# Nanobody substitutions at the interface with a Nif11 domain-containing protein

The target is a Nif11 domain-containing protein from Lentisphaerota, possibly a single domain of it.

Target sequence: MSVESARAFCMRLMADEEFQASLGKAESVDAIKEIIKKDNYDFTQHDLLKIVSELTGKKMTAEELEHEVVGFYRDEVAAGNPKAVENVTGWFRSI

Starting nanobody, numbered sequentially along the chain: QVQLVESGGGLVQAGGSLRLSCAASGFTFSEAILWWYRQAPGKEREWVAAINPGGDFSWYADSVKGRFTISRDNAKNTVYLQMNSLKPEDTAVYYCNVQVLKYVFSGTRYWGQGTQVTVSA

Folding the sequences together gives this model.
């Protein structure tokens, strides 16, 4: 179920710092996709937007969510690693 | 400056109930995601329940779904965990955790000292 998968992913991402870091350490967009697929997550950008809106209580556009994801990785997970930010951004845009 | 104080733990028989509380101060409570974690002896700390800032959405680990209820009272800066139908495997130190959001998935995390819950057979 795509929406349910997005929910599980969001909860995992927020709760599991090693999982957060693994996406930031991935060498490419394809590597990020493989990590997500290996753990059996399967969702669209729209599914993610729905869950994030529920989590925050705010309706967000895809552009706003991209800004939040980029900021999260830039400032908190992968600070000082512009390649990690580039890969996460590319992944977000591909889903 | 951030303080989180858990209470309500104790010894209870299997099938019983407990209500945990976590009193919070030193941050804007109404803007934070509140979490309960637990750590059983010899196991890694694991997530149990979470509640969004507005209190209208909550999430549970599969192992507690249907038995535990997280709630918050923003006027009292307090988060609760109602634990029903307790099992011996629920025995753990329960921690409240606050996530003061900076980005939608993140924020600075603060931990309480924990409260012991022991469920006897």
């Amino acid at each position: 179920m795509s929406v349910e998968s997005a929910r599980a992913f969001c909860m995992r991402l927020m709760a599991d710092e090693e999982f957060q870091a693994s996406l930031g350490k991935a060498e490419s967009v394809d590597a990020i996709k493989e990590i997500i697929k290996k753990d059996n997550y399967d969702f669209t950008q729209h599914d993610l937007l729905k869950i994030v809106s529920e989590l925050t209580g705010k309706k967000m556009t895809a552009e706003e969510l991209e800004h939040e994801v980029v900021g999260f990785y830039r400032d908190e997970v992968a600070a000082g690693n512009p390649k990690a930010v580039e890969n996460v951004t590319g992944w977000f845009r591909s889903i | 400056q951030v303080q989180l104080v858990e209470s309500g733990g104790g010894l209870v028989q299997a099938g019983g109930s407990l209500r945990l509380s976590c009193a919070a101060s030193g941050f804007t409570f109404s803007e934070a995601i509140l979490w309960w974690y637990r750590q059983a002896p010899g196991k890694e700390r694991e997530w149990v329940a979470a509640i969004n800032p507005g209190g209208d959405f909550s999430w549970y680990a599969d192992s507690v779904k249907g038995r535990f209820t997280i709630s918050r009272d923003n006027a009292k800066n307090t988060v609760y965990l109602q634990m029903n139908s307790l099992k011996p495997e629920d025995t753990a130190v329960y921690y409240c955790n606050v996530q003061v959001l900076k980005y939608v998935f993140s924020g600075t995390r603060y931990w309480g000292q924990g409260t012991q819950v022991t469920v006897s057979a």

Every structure and binding outcome described here comes from computational prediction, not from measurement.

## Position 57, position 33 and the tip of CDR3

What does F57R + V104R do to the starting nanobody?

Result: The mutant is predicted to bind more weakly, and its placement on the target is uncertain. In the starting design, F57 in CDR2 rests against target E54, while V104 in CDR3 sits among target V52, T56 and E68 and hydrogen-bonds to E68 through its backbone. A long, charged arginine may suit either site poorly, but the two effects cannot be separated.

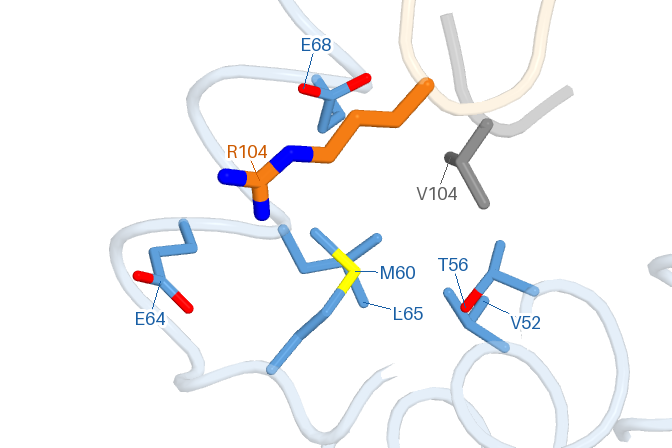
V104R laid onto the earlier pose near target V52, T56 and E68, with the old side chain gray, the new one orange and target residues blue. The close-ups each come from a single predicted structure, whose polar contacts are dashed; the discussion ignores those that don't recur across predictions.

How does F57W + Y103A fare?

Result: Computed binding goes down, and no reliable arrangement emerges. The nanobody's Y103 normally lies across target E68, G71, F72, D75 and E76, with hydrogen bonds to R74 and D75. Alanine is too short to cover that surface, though the bulkier W57 could also contribute.

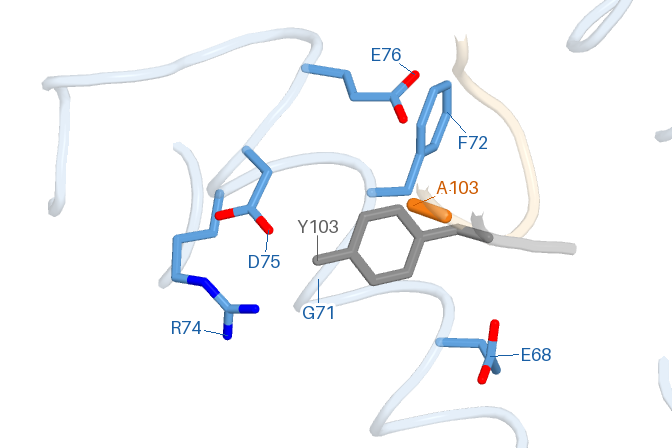
Y103A laid onto the earlier pose beside target G71, F72, R74 and D75.

What happens with I33F, in CDR1?

Result: Predicted binding stays about the same. Isoleucine touches target L55, and phenylalanine reaches M14 as well. Elsewhere the nanobody gains contacts with target A15, but its S106 loses a hydrogen bond to target E76. These changes may offset each other, and the substitution is not kept.

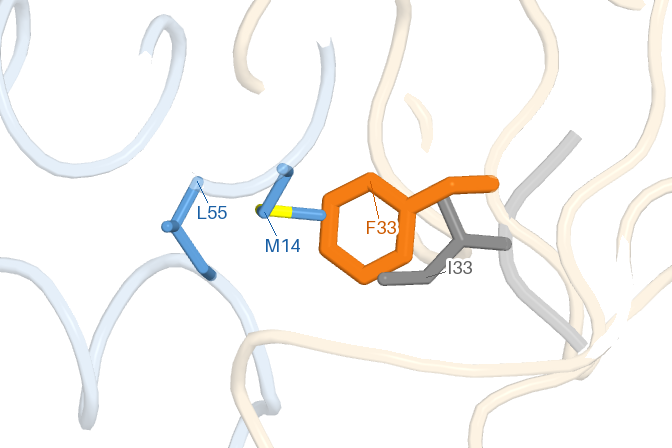
I33F beside target M14 and L55.

What is the effect of N52S + F105Y?

Result: This mutant is expected to be a weaker binder, with no dependable model of the complex. The nanobody's N52 normally hydrogen-bonds to the backbone of target E54, and its F105 nestles among target C10, L13, M14, V52, V69 and F72. Serine may fall short of that bond, and tyrosine would bring a hydroxyl into a nonpolar pocket. Either could be responsible.

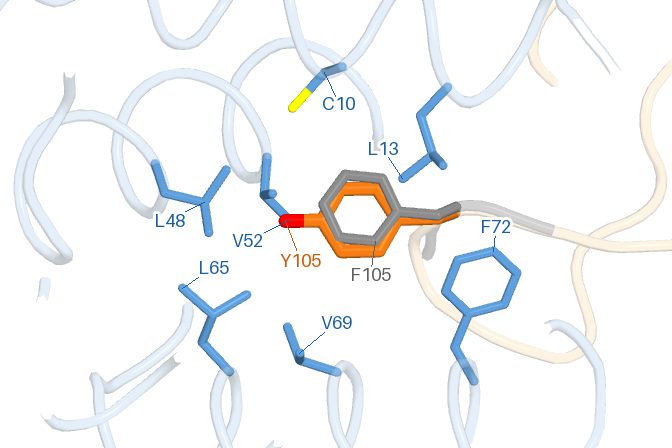
F105Y among target C10, L13, V52, V69 and F72.

And F57I by itself?

Result: Computed binding is essentially unchanged. Isoleucine leans on target E54 just as phenylalanine does, which suggests that this contact needs no aromatic ring. The starting design remains the best so far.

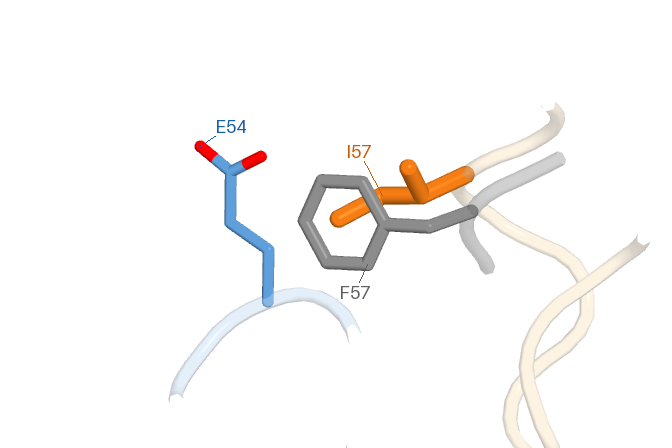
F57I next to target E54.

What comes of F57R + K102E?

Result: The mutant is predicted to bind more weakly, and its position cannot be modelled with confidence. K102 in CDR3 only grazes target E68, D75 and E76, but a glutamate near those three acids would probably be repelled. F57R also appears in the first weakened mutant, so it may share the blame.

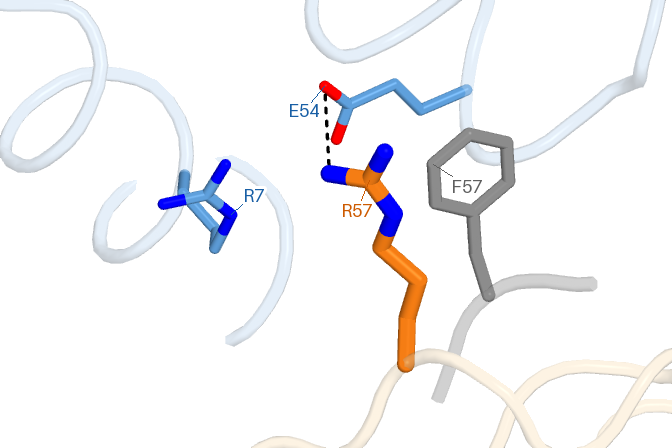
F57R near target R7 and E54.

What does I33R do?

Result: The mutant is expected to bind about as well as the starting design. Arginine only brushes target M14 and L55, giving up isoleucine's firmer contact with L55, and the nanobody's F105 loses target V69. Position 33 seems to contribute little in this background.

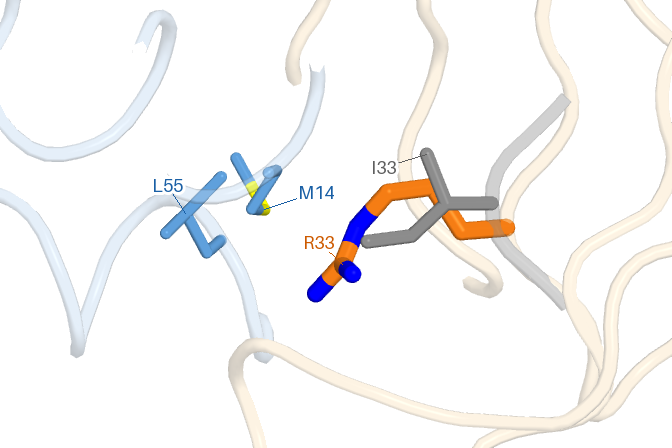
I33R beside target M14 and L55.

## Around target E54, L55 and T56

What happens with W59F + L101M?

Result: Computed binding goes up, and this mutant becomes the best design so far. In CDR2, F59 keeps tryptophan's contacts with target R7, M11 and L55. In CDR3, M101 reaches target T56, whereas leucine has no consistent partner. The framework's W47 gains target A15, while the nanobody's I33 slips from L55. A smaller ring and a flexible methionine may let the surfaces settle together, but neither is tested alone.

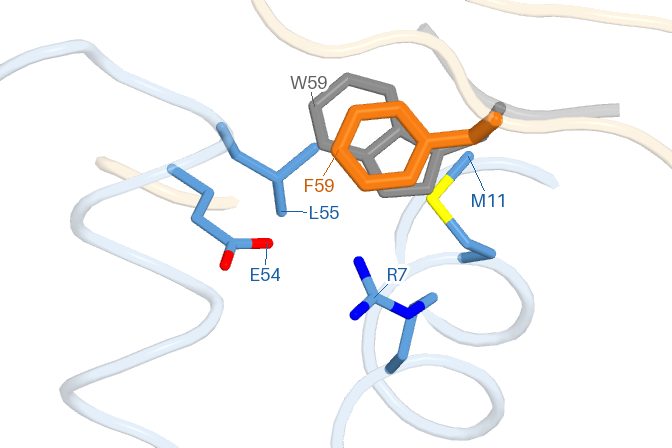
W59F among target R7, M11, E54 and L55.

With those two substitutions in place, what does N52G do?

Result: The mutant is predicted to bind more weakly than the best design so far. Asparagine hydrogen-bonds to the backbone of target E54 and now also rests on L55. Glycine loses the bond and scarcely meets L55, so the asparagine side chain appears to help anchor CDR2.

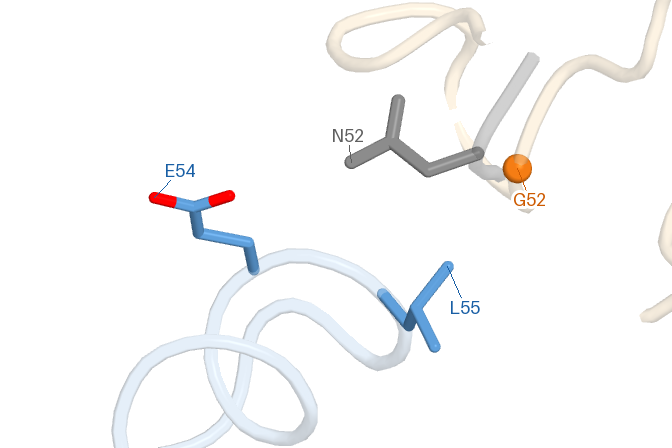
N52G beside target E54 and L55.

How does P53I + V104Y compare?

Result: Computed binding falls. Proline in CDR2 only skims target L55 and T56, while I53 packs against T56 and makes a backbone-to-backbone hydrogen bond with L55. Y104 keeps target V52 and the backbone bond to E68, but trades valine's packing on L65 and E68 for T56. The nanobody's F105 loses target C10 and M14, and its S106 loses the bond to E76. The large tyrosine may be unseating its neighbours, though it is not isolated here.

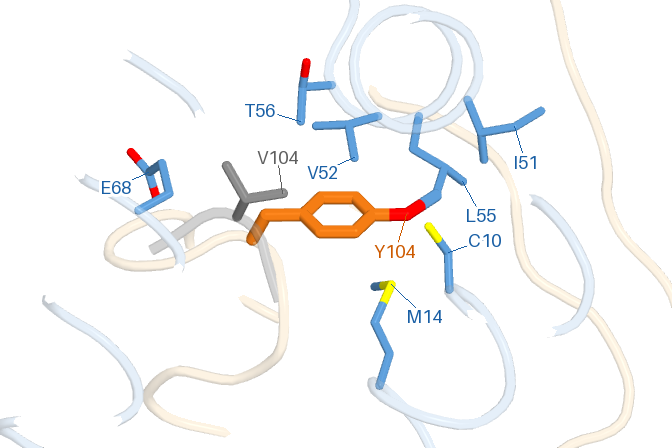
V104Y near target V52, L55, T56 and E68.

What about V104H alone?

Result: A weaker binder is expected. Histidine leaves valine's site against target V52 and L65 for K58 and M60, still touching E68 but without the backbone bond. The nanobody's Y103 loses its packing on target E68, G71 and F72, and its E44 comes close to the like-charged target E18. A small nonpolar residue at 104 seems to keep the loop seated.

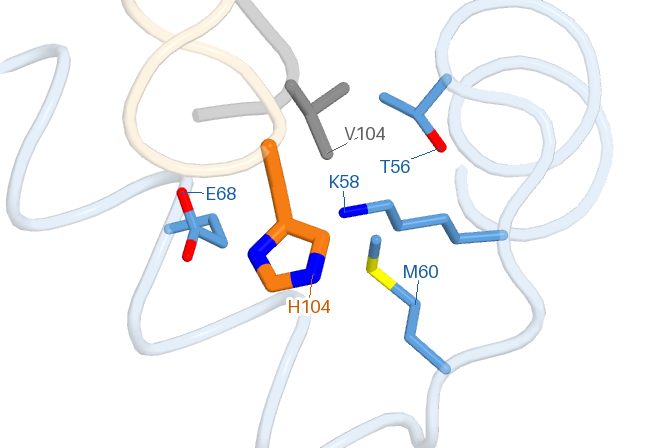
V104H near target K58, M60 and E68, with the old binder laid onto the new pose.

What is the effect of P53E?

Result: Predicted binding weakens. Proline's light contact with target L55 and T56 gives way to a faint touch on T56 alone. The contacts explain little, although an unpaired negative charge near target E54 may be unfavorable.

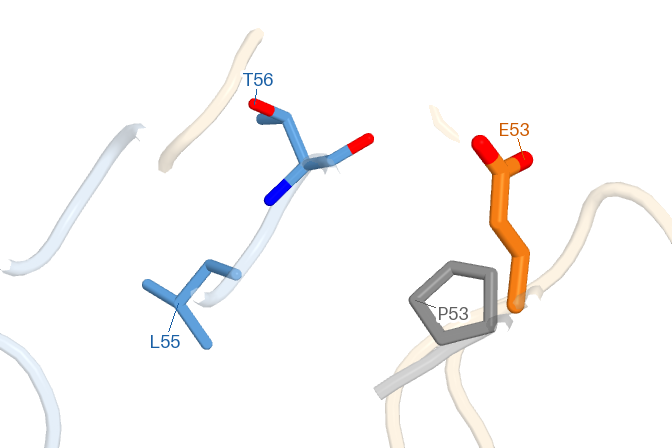
P53E beside target L55 and T56.

And of F57D?

Result: Computed binding drops, and the mutant finds no convincing position on the target. Aspartate replaces the ring that lies against target E54 with a short side chain of the same charge as E54. Since isoleucine is tolerated here, lost nonpolar contact and repulsion are both plausible causes.

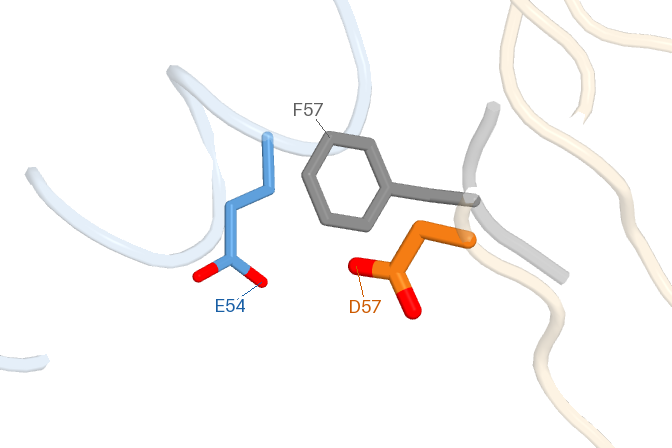
F57D next to target E54.

## The surfaces around target D75 and M14

What does K102R + Y103R do?

Result: The mutant is predicted to bind more tightly and takes over as the best design so far. K102 by now forms a salt bridge with target D75, and R102 pairs with E76 instead. R103 keeps tyrosine's packing on target G71 and F72 and makes its own salt bridge to D75, despite lying near the positive R74. The nanobody's V104 loses its backbone bond to target E68, and its F105 loses V69. Pairing with both acids probably outweighs these costs, though the credit cannot be divided between the arginines.

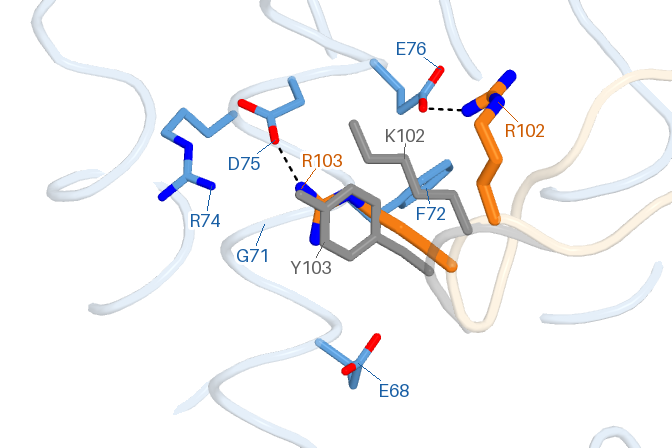
K102R + Y103R near target G71, F72, R74, D75 and E76.

How does W35Y fare on this new background?

Result: Computed binding goes down. Tryptophan in CDR1 covers target M11, M14 and A15, whereas tyrosine hardly reaches M14. The nanobody's Y37 gains a hydrogen bond to the backbone of target A15, and its R45 a salt bridge to E17. However, its R102 parts from target E76 and its R103 from F72. The broad indole ring seems to hold the whole interface in register.

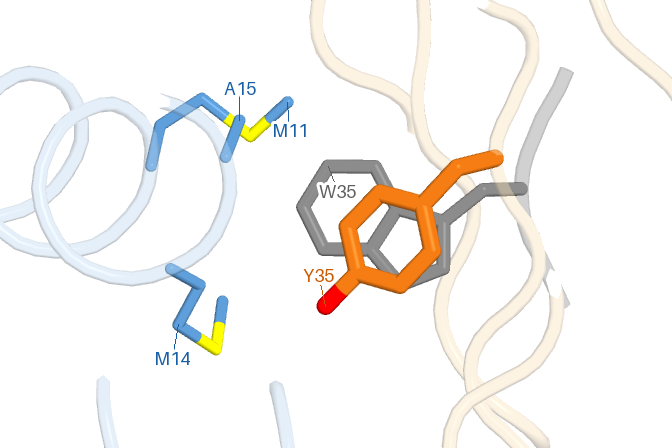
W35Y beside target M11, M14 and A15.

What does I33F do at this stage?

Result: The mutant is expected to be a stronger binder, and F33 is carried forward. Isoleucine is now only marginally in contact with target L55, while phenylalanine packs against both M14 and L55. The nanobody's F105 also gains L55 as its N52 loses it. The same substitution makes no difference in the starting design, so the ring may be filling a gap opened by the intervening changes.

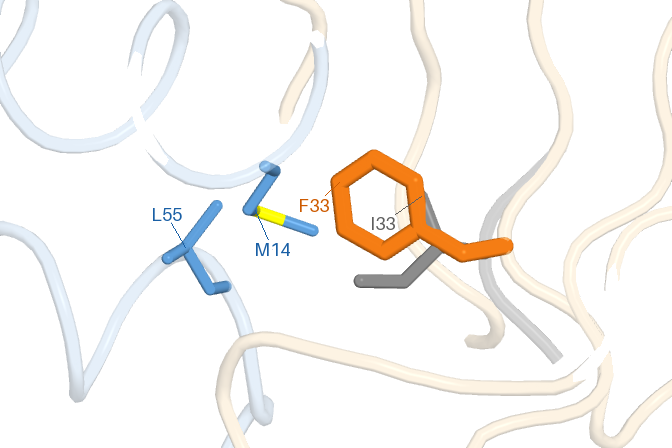
I33F between target M14 and L55.

## The flanks of target L55 and F72

What happens with P53M?

Result: Computed binding rises, making this the best design so far. Proline only grazes target L55, while methionine lies against T56. The nanobody's N52 regains L55, and its R103 adds contact with target E76. A flexible, uncharged side chain appears to suit this edge better than either proline or the similarly long but charged glutamate.

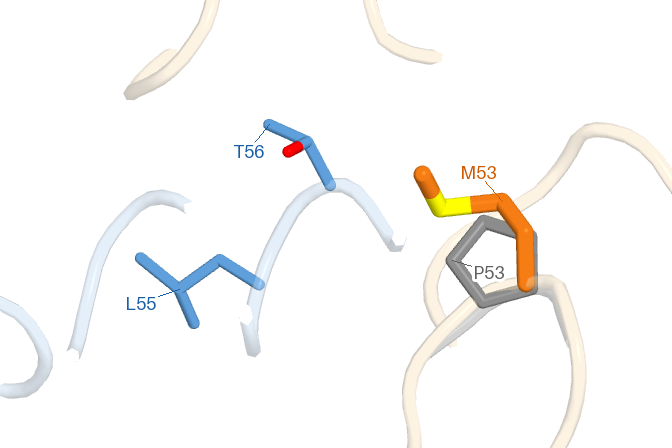
P53M beside target L55 and T56.

What comes of M53F + S106F?

Result: The mutant is predicted to bind much more weakly. F53 keeps only a trace of methionine's contact with target T56. F106 stays on target F72 and adds L13 and Q20, but cannot make serine's hydrogen bond to E76. The nanobody's Y37 and V104 gain contacts, while its N52, M101 and R103 lose packing on target L55, M14 and D75, respectively. Either rigid ring may push the loops out of place.

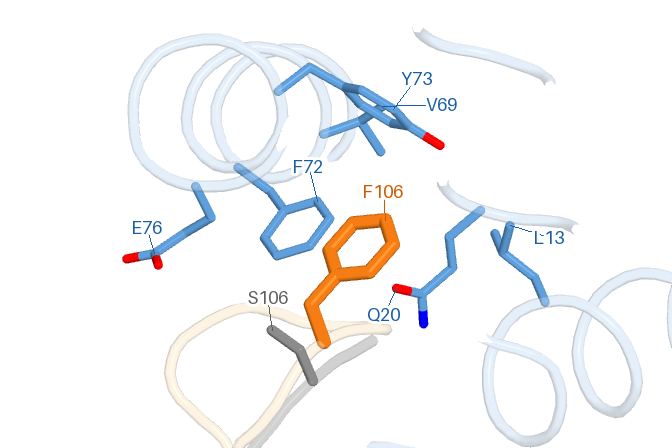
S106F near target L13, Q20, F72 and E76.

How does F33L + R109H compare?

Result: Computed binding goes down sharply. L33 holds target M14 but loses L55, while H109 in CDR3 retains arginine's hydrogen bond to the M14 backbone. The nanobody's R103 loses packing on target D75 and E76, and its Y37, V104 and F105 each gain a contact. These modest shifts do not clearly explain so large a drop, and neither substitution is tested alone.

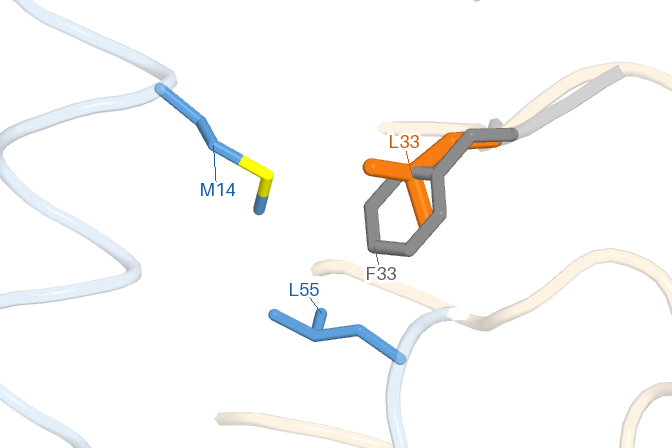
F33L beside target M14 and L55.

## The interface as a whole

The best design overall carries I33F + P53M + W59F + L101M + K102R + Y103R. It is predicted to bind far more tightly than the starting nanobody, and its interface is modelled with confidence.

Final sequence: QVQLVESGGGLVQAGGSLRLSCAASGFTFSEAFLWWYRQAPGKEREWVAAINMGGDFSFYADSVKGRFTISRDNAKNTVYLQMNSLKPEDTAVYYCNVQVMRRVFSGTRYWGQGTQVTVSA

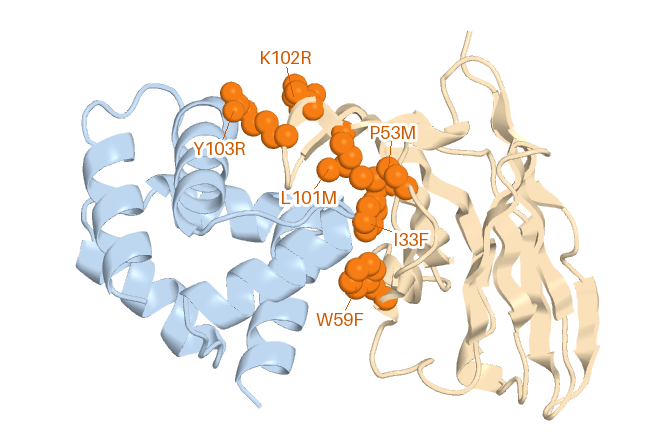
The whole final complex, with the target pale blue, the nanobody pale orange and the side chains that differ from the start as orange spheres.

The predictions favor broad nonpolar coverage of target M11, M14, A15 and L55. The nanobody's W35 supplies a large ring that tyrosine does not replace, supported by W47, F59 and M101, which ends up on target M14. F33 spans target M14 and L55, though its benefit depends on the background. The nanobody's F105 fills the pocket formed by target C10, L13, M14, V52, L55 and F72, with the compact V104 beside it.

Around this core, the favored nanobody has long, positive side chains at 102 and 103 facing target E76 and D75, and a small hydrogen-bonding serine at 106. Along target E54 to T56, it has asparagine at 52 to bond with the backbone, flexible methionine at 53, and a nonpolar residue such as phenylalanine or isoleucine at 57.

The predictions argue against acidic residues at nanobody positions 53 and 57, glycine at 52, tyrosine at 35 and histidine at 104. Less certainly, because these are seen only in pairs, they disfavor other large residues at 104, alanine at 103, glutamate at 102, tyrosine at 105, arginine at 57, phenylalanine at 53 or 106, and leucine at 33 with histidine at 109.